A surface that mixes carboxylates with hydrocarbon poses a double problem for a binder: it must cover the nonpolar groups without stranding a charge away from water or a partner. The DUF1902 domain-containing protein from Desulfurobacteriaceae offers such a site, with acidic and nonpolar side chains interspersed across helices, strands and loops. Its partner here is a helical minibinder of 94 residues.

Target sequence: MNRVELYAKDGTLIAGWDVDREVCNEFSSLTNEEIVFEVVNLLIINLKEETGMDFTPNIIISELSRVIVCGREIELEGGNPAH

Starting binder: PTERARRLYERYGNGDENSGKQPPRLTRALAEAAQTEEERELVREIRGLLSSLGENDIEDVYRAAKARIERSPRNRRLKPPLEALIRFLRRLQQ

In silico complex, binder last:
């Protein structure tokens, strides 16, 4: 699935993009930590463009429960002790 | 933001060939909930209200968006994804 999705702590979908195979290939060589950082930065750009608000990566990461990138599901700390 | 994130955003700034812009990503859940052309047009209106958040209080923006949905009960499926988005944005501002 050629998608990027970010979910809030309450489990709801906050943001998502349809991407192409080249983007998925780019992400396939990254670690989970690198992927999370990249997609959170993408959300920062999106928030600035769509709402005019500026945020830092740490603030956004603290409010997310998981990220799904091209079928790869990454759970984030702050919600589940099992991480 | 990283150089990779900027490049990816610029590449997908046109998410629809006809529009020249990628669909709003913060409203992805709203867009997926919309099933009629009226609902899709309403999502576009809500996107416009969200663009005013840099100048307006989030509670005023939420009230305006909610009022647009509530003009007709046939659009009520848009309310849960709107409320989820507003809840997230409130937390980011704290």
């Amino acid at each position: 699935m050629n998608r990027v999705e970010l979910y809030a702590k309450d489990g709801t979908l906050i943001a998502g993009w349809d991407v192409d195979r080249e983007v998925c290939n780019e992400f396939s060589s990254l670690t989970n930590e690198e992927i999370v950082f990249e997609v959170v930065n993408l959300l920062i750009i999106n928030l600035k463009e769509e709402t005019g608000m500026d945020f830092t990566p740490n603030i956004i990461i603290s409010e997310l429960s998981r990220v799904i990138v091209c079928g790869r599901e990454i759970e984030l700390e702050g919600g589940n002790p099992a991480h | 933001p990283t150089e990779r994130a900027r490049r990816l955003y610029e590449r997908y700034g046109n998410g629809d060939e006809n529009s020249g812009k990628q669909p709003p990503r913060l409203t992805r859940a709203l867009a997926e909930a919309a099933q009629t052309e009226e609902e899709r047009e309403l999502v576009r209106e809500i996107r416009g209200l969200l663009s005013s958040l840099g100048e307006n209080d989030i509670e005023d923006v939420y009230r305006a968006a909610k009022a647009r949905i509530e003009r007709s009960p046939r659009n009520r499926r848009l309310k849960p994804p709107l409320e989820a988005l507003i809840r997230f944005l409130r937390r980011l501002q704290q």

Every structure and effect below is computed, by comparing modelled complexes, and none is measured. Each mutant is made from the running best, initially the starting binder, and judged against it. Swaps always refer to the binder.

R28Q, in helix 2, leaves predicted binding about the same. The arginine forms a salt bridge with target D18 and lies against target L13 and G16, but also sits close to the like charge of target R3. Glutamine gives up both attraction and repulsion, which may offset each other, and rests on target A15 and G16. The swap is not kept.

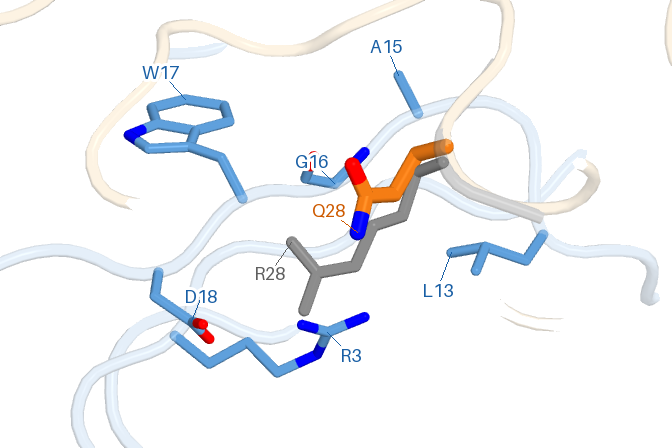
R28Q near target R3, G16 and D18, with the old side chain gray, the new one orange and target residues blue. In every panel, a dashed line is a polar contact in that particular model; the text counts only contacts that most of the models share.

R25K/R87K/L92P is predicted to bind far worse. In the loop before helix 2, R25 makes a backbone hydrogen bond with target G16 and contacts target W17, N46 and E50, all of which lysine merely grazes. K87 preserves the salt bridge to target D10. In helix 5, L92 covers target F55, I59, I60 and E63, whereas proline reaches only the first two and may distort the helix. Positions 25 and 92 are both plausible sources of the loss.

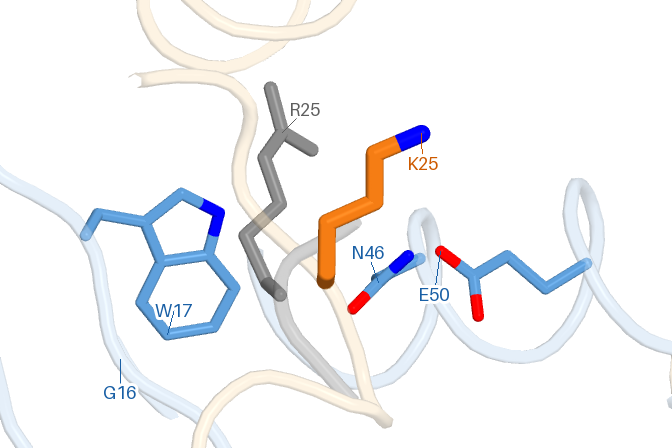
R25K beside target G16, W17, N46 and E50.

For P1R/R11F/Y12E/L50R the predicted effect is strongly negative. The mutant cannot be placed reliably on the target, so only the old contacts offer clues. In helix 1, R11 pairs with target D20 and E22, while Y12 hydrogen-bonds to that same aspartate and leans on target V23. Removing a cation and adding an anion beside these acids is probably unfavorable, though the swaps at P1, which touches target I45, and at the peripheral L50 may contribute.

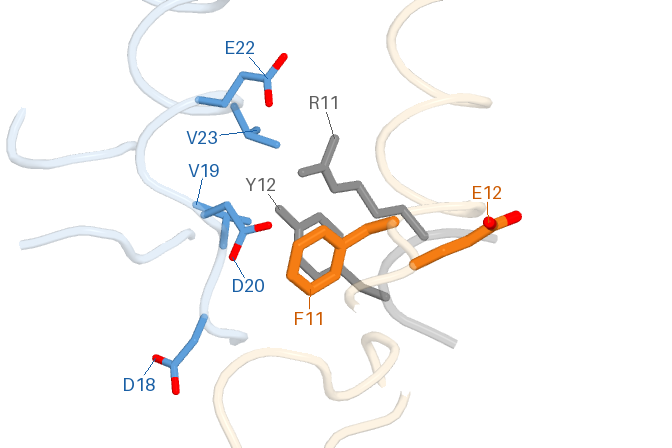
R11F and Y12E with target D20, E22 and V23.

A5F/L50H/L92F is predicted to destabilize the complex severely. Here too the binding geometry is uncertain. The small A5 of helix 1 sits against target N41, and L92 already fits among target F55, I59 and I60, so an aromatic ring could crowd either spot. Neither can be separated from the histidine at position 50.

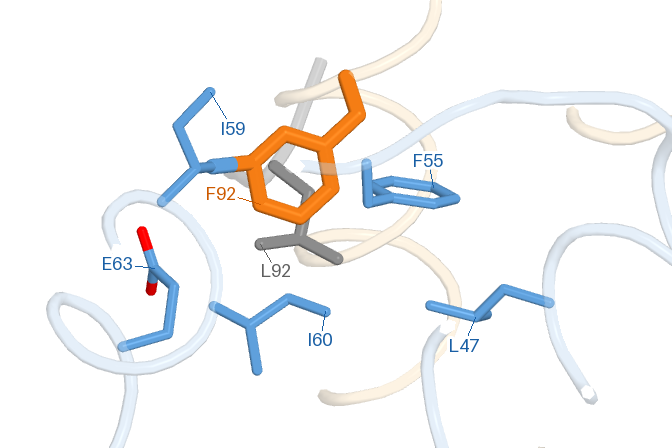
L92F with target L47, F55, I59, I60 and E63.

S51N, in helix 3, has essentially no predicted effect. Serine and asparagine both make a backbone-to-backbone hydrogen bond with target E50, a contact that needs no particular side chain. Elsewhere, binder E32 loses its salt bridge to target R3 with no evident net cost. The starting binder remains the running best.

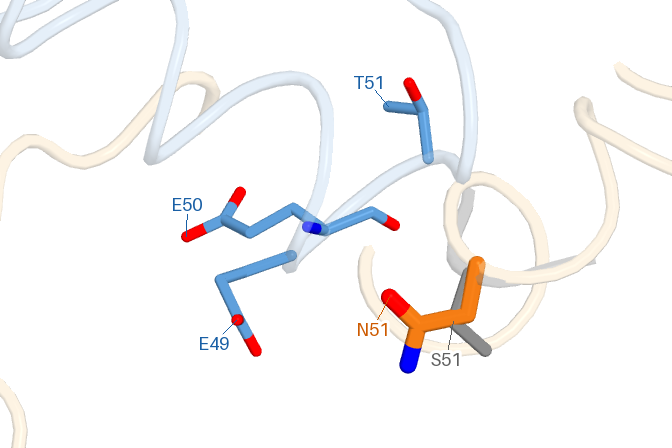
S51N next to target E49, E50 and T51.

P24F is predicted to bind better. This loop proline hardly reaches the target, only brushing its E50. Phenylalanine settles among target L6, A15, G16, W17, L42, L43 and N46, where strand and helix meet, and binder Y9 gains a hydrogen bond to target N46. Burying a ring in this largely nonpolar groove is the likely source of the gain. The mutant becomes the running best.

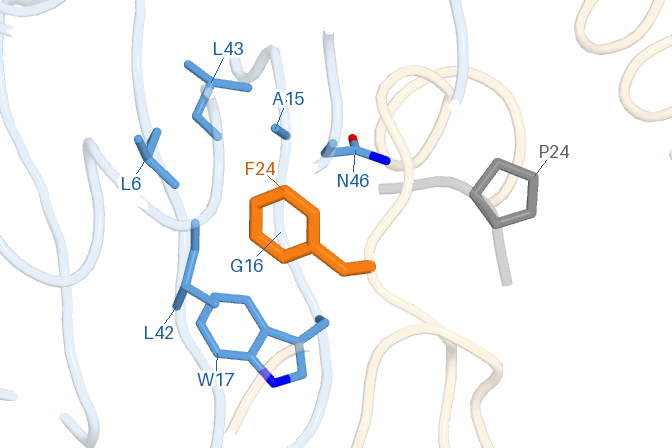
P24F among target L6, W17, L42, L43 and N46, with the old binder laid onto the new pose.

With P1S, predicted binding holds about level. The terminal proline rests on target N41 and I45, while serine only skims target E38, and the neighboring binder T2 loses its hold on target F37 and E38. These contacts at the tip of the chain appear to be worth little. The swap is dropped.

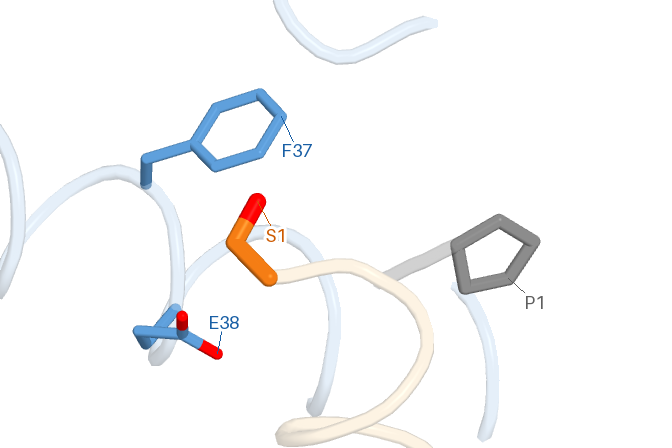
P1S near target F37 and E38, with the old binder laid onto the new pose.

The predicted effect of T2K/R25E/R28W/R91W is sharply negative. In the running best, R25 forms a salt bridge with target E50 and a backbone hydrogen bond with target G16. Glutamate loses both and brings a like charge toward that acid. K2 gives up the threonine's hydrogen bond to target E38. The tryptophans do find partners, W28 along target L13, G16 and W17 and W91 around target A8, K9, D10 and E63, but a wider footprint does not rescue the combination.

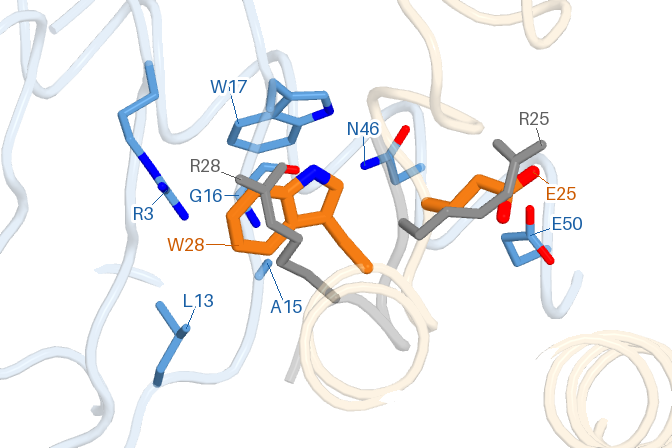
R28W and R25E with target R3, L13, G16, W17 and E50.

R7E/R28M/L89P is predicted to weaken binding greatly. No dependable pose emerges. R7, in helix 1, had paired with target E26, which glutamate would repel, and M28 cannot keep the salt bridge to target D18. L89 has little contact with the target, but a proline there could disrupt helix 5, which carries binder F88 and L92.

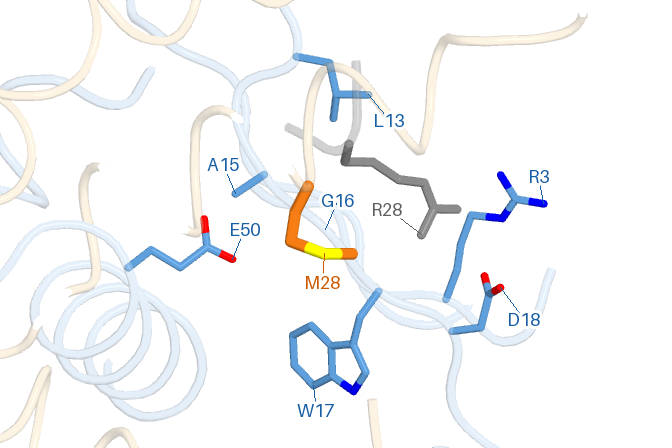
R28M near target R3, G16 and D18, with the variant laid onto the earlier design's pose.

T2S/R28Q/A29P/S51R is predicted to stabilize the complex. S2 keeps the hydrogen bond to target E38, R51 keeps the backbone bond to target E50, and Q28 lies on target G16 and W17, without the arginine's charge interactions. Where A29 touches only target L13, proline extends along target L13, I14 and A15. Proline is often tolerated near the beginning of a helix, and this added packing may explain the gain, although no mutant isolates it. All four swaps pass into the running best.

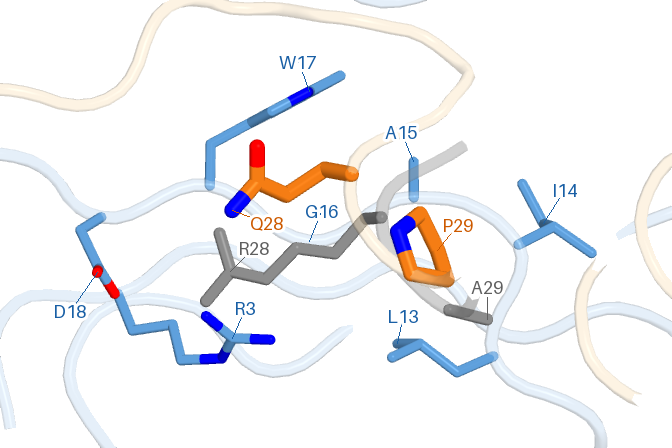
R28Q and A29P along target L13, I14, A15, G16 and W17.

Q93M, near the end of helix 5, is predicted to bind worse. Both side chains lie against target M53. Binder L26 loses a contact with target N46, while binder Y9 and F24 gain nonpolar ones, so the contacts offer no clear explanation. Glutamine stays.

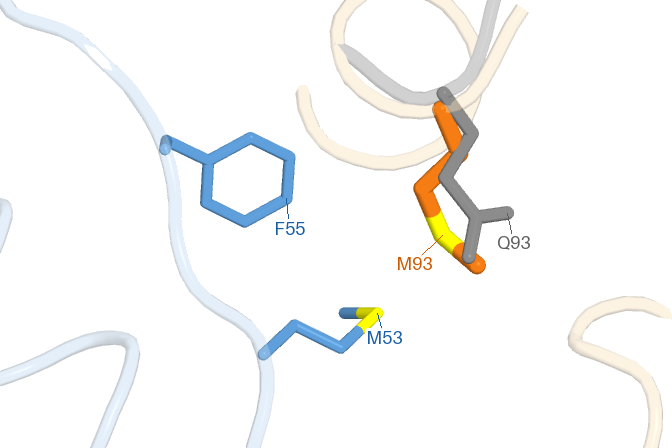
Q93M beside target M53 and F55.

For E32R, in helix 2, the predicted effect is negative. Glutamate pairs with target R3 while lying near target D18; arginine pairs with target E5 but now approaches the positive target R3. That repulsion may matter more than the lost salt bridge, which also vanished in S51N without a penalty. The running best is unchanged.

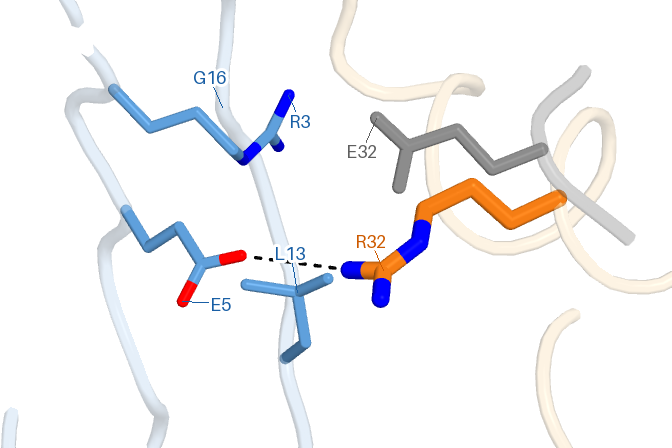
E32R with target R3, E5, L13 and G16.

R7Q/L26F/R47K/F88L is predicted to bind much worse. Q7 loses the salt bridge to target E26, and K47, in helix 3, loses the one to target E50. In the loop, F26 still covers target L47 but gives up the leucine's backbone hydrogen bond to target E50. F88 spans target I14, L43, E63 and L64, of which leucine reaches only the first. Electrostatics and nonpolar packing suffer together, and their shares cannot be told apart.

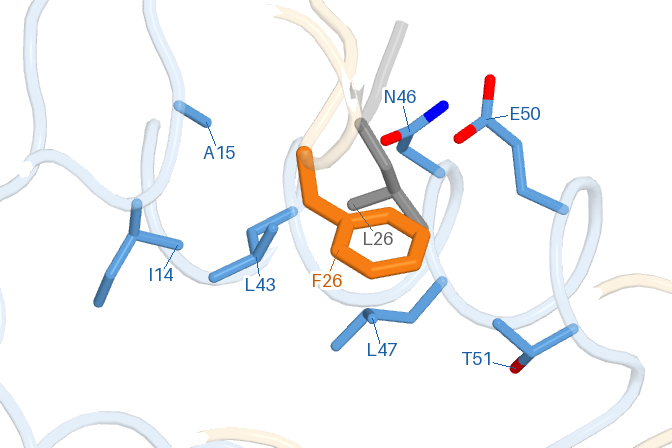
L26F among target L43, N46, L47, E50 and T51.

F24P/L30M/R51S/N56L is predicted to destabilize the complex. In this background F24 lies on target W17, V19 and L42; proline retains only the tryptophan, along with a backbone hydrogen bond to target N46. S51 loses the backbone bond to target E50, and positions 30 and 56 have no lasting contact before or after. The result agrees with the earlier gain from P24F alone, suggesting that the vacated groove is a main cost.

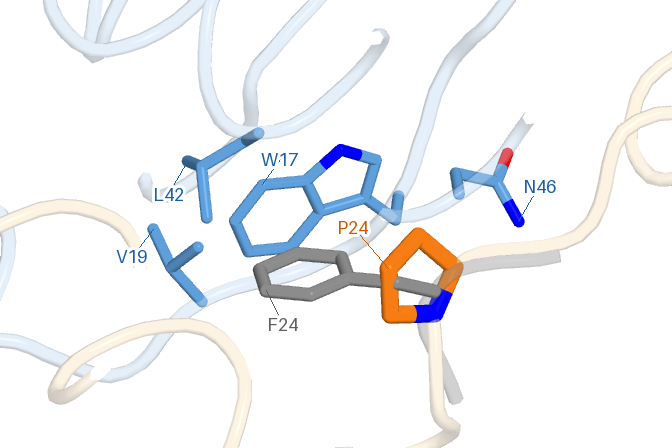
F24P with target W17, V19, L42 and N46.

D57P makes no appreciable difference to predicted binding. Neither residue at this loop position holds on to the target, and a new contact between binder L53 and target M53 brings no clear benefit. The swap is not retained.

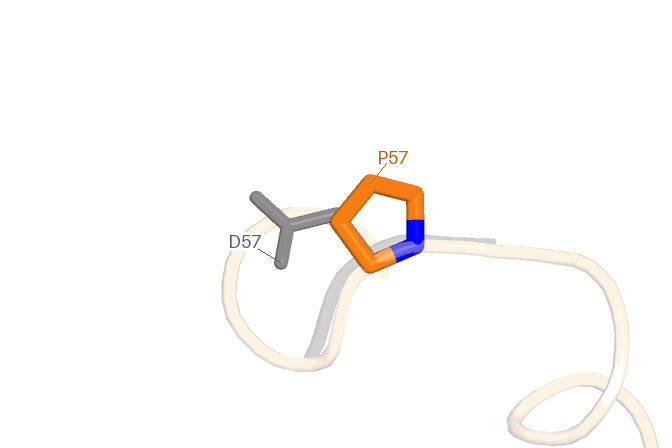
D57P, with no target residue close enough to be drawn.

For P23G/L26I/E32R the predicted effect is positive. Isoleucine keeps the leucine's packing on target L47 and E50 and its backbone hydrogen bond to target N46. It loses the backbone bond to target E50, but its branched side chain also reaches target I14 and L43. G23, like the proline, only brushes target W17, though it may let the loop adjust. R32 now has no persistent target contact, so the repulsion seen with E32R alone is absent. Fuller nonpolar packing at position 26 is a reasonable, unproven explanation. All three swaps are kept.

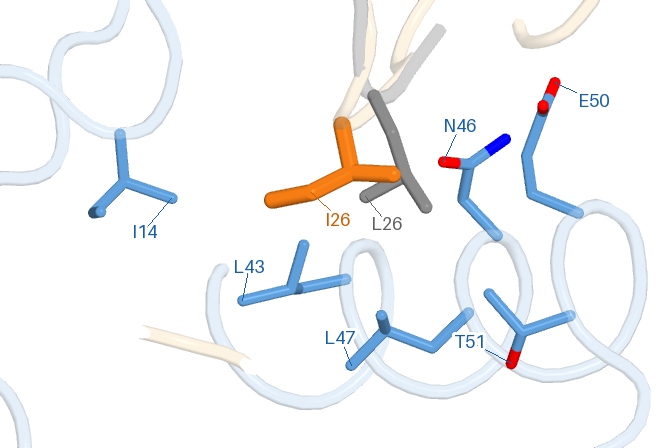
L26I among target I14, L43, N46, L47 and E50.

This mutant is the best design overall. It carries T2S/P23G/P24F/L26I/R28Q/A29P/E32R/S51R, has a confidently modelled interface, and is predicted to bind far better than the starting binder.

Final binder: PSERARRLYERYGNGDENSGKQGFRITQPLARAAQTEEERELVREIRGLLRSLGENDIEDVYRAAKARIERSPRNRRLKPPLEALIRFLRRLQQ

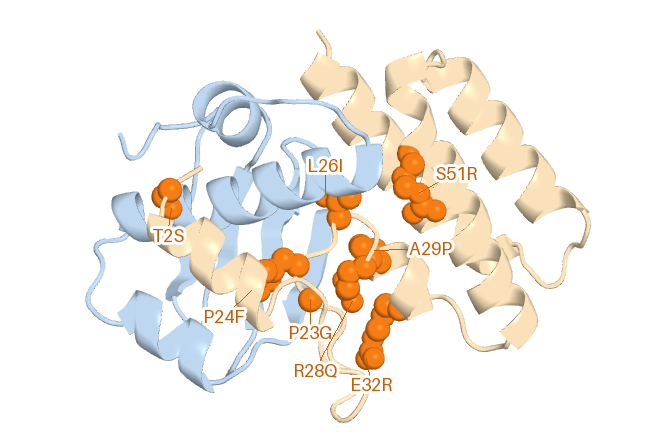
The whole final complex, with the target pale blue, the binder pale orange and side chains that differ from the start as orange spheres.

The predictions favor a binder that fills the nonpolar groove between the target's strand and helix. The clearest evidence is for an aromatic ring at binder position 24, against target W17, V19 and L42. Support for a branched aliphatic residue at 26, reaching target I14, L43 and L47, and for proline at 29, on target I14 and A15, comes only from combined swaps. Helix 5 extends the nonpolar cover, with F88 on target I14, L43 and L64 and L92 on target F55, I59 and I60, while glutamine is preferred to methionine at 93.

Around this core, the favored designs answer the target's acids with arginines: binder R4 and R7 at target E38 and E26, binder R25 and R47 at target E50, and binder R87 and R91 at target D10 and E63. Binder Y9 adds hydrogen bonds to target N46 and E49. Positions 1 and 57, and the side chains at 28 and 51, appear more forgiving. The predictions argue against a cation held close to target R3 and, less directly because the swaps came in groups, against acids facing the target's carboxylates, prolines within helix 5, a smaller residue at 88, and bulky rings at 5 or 92.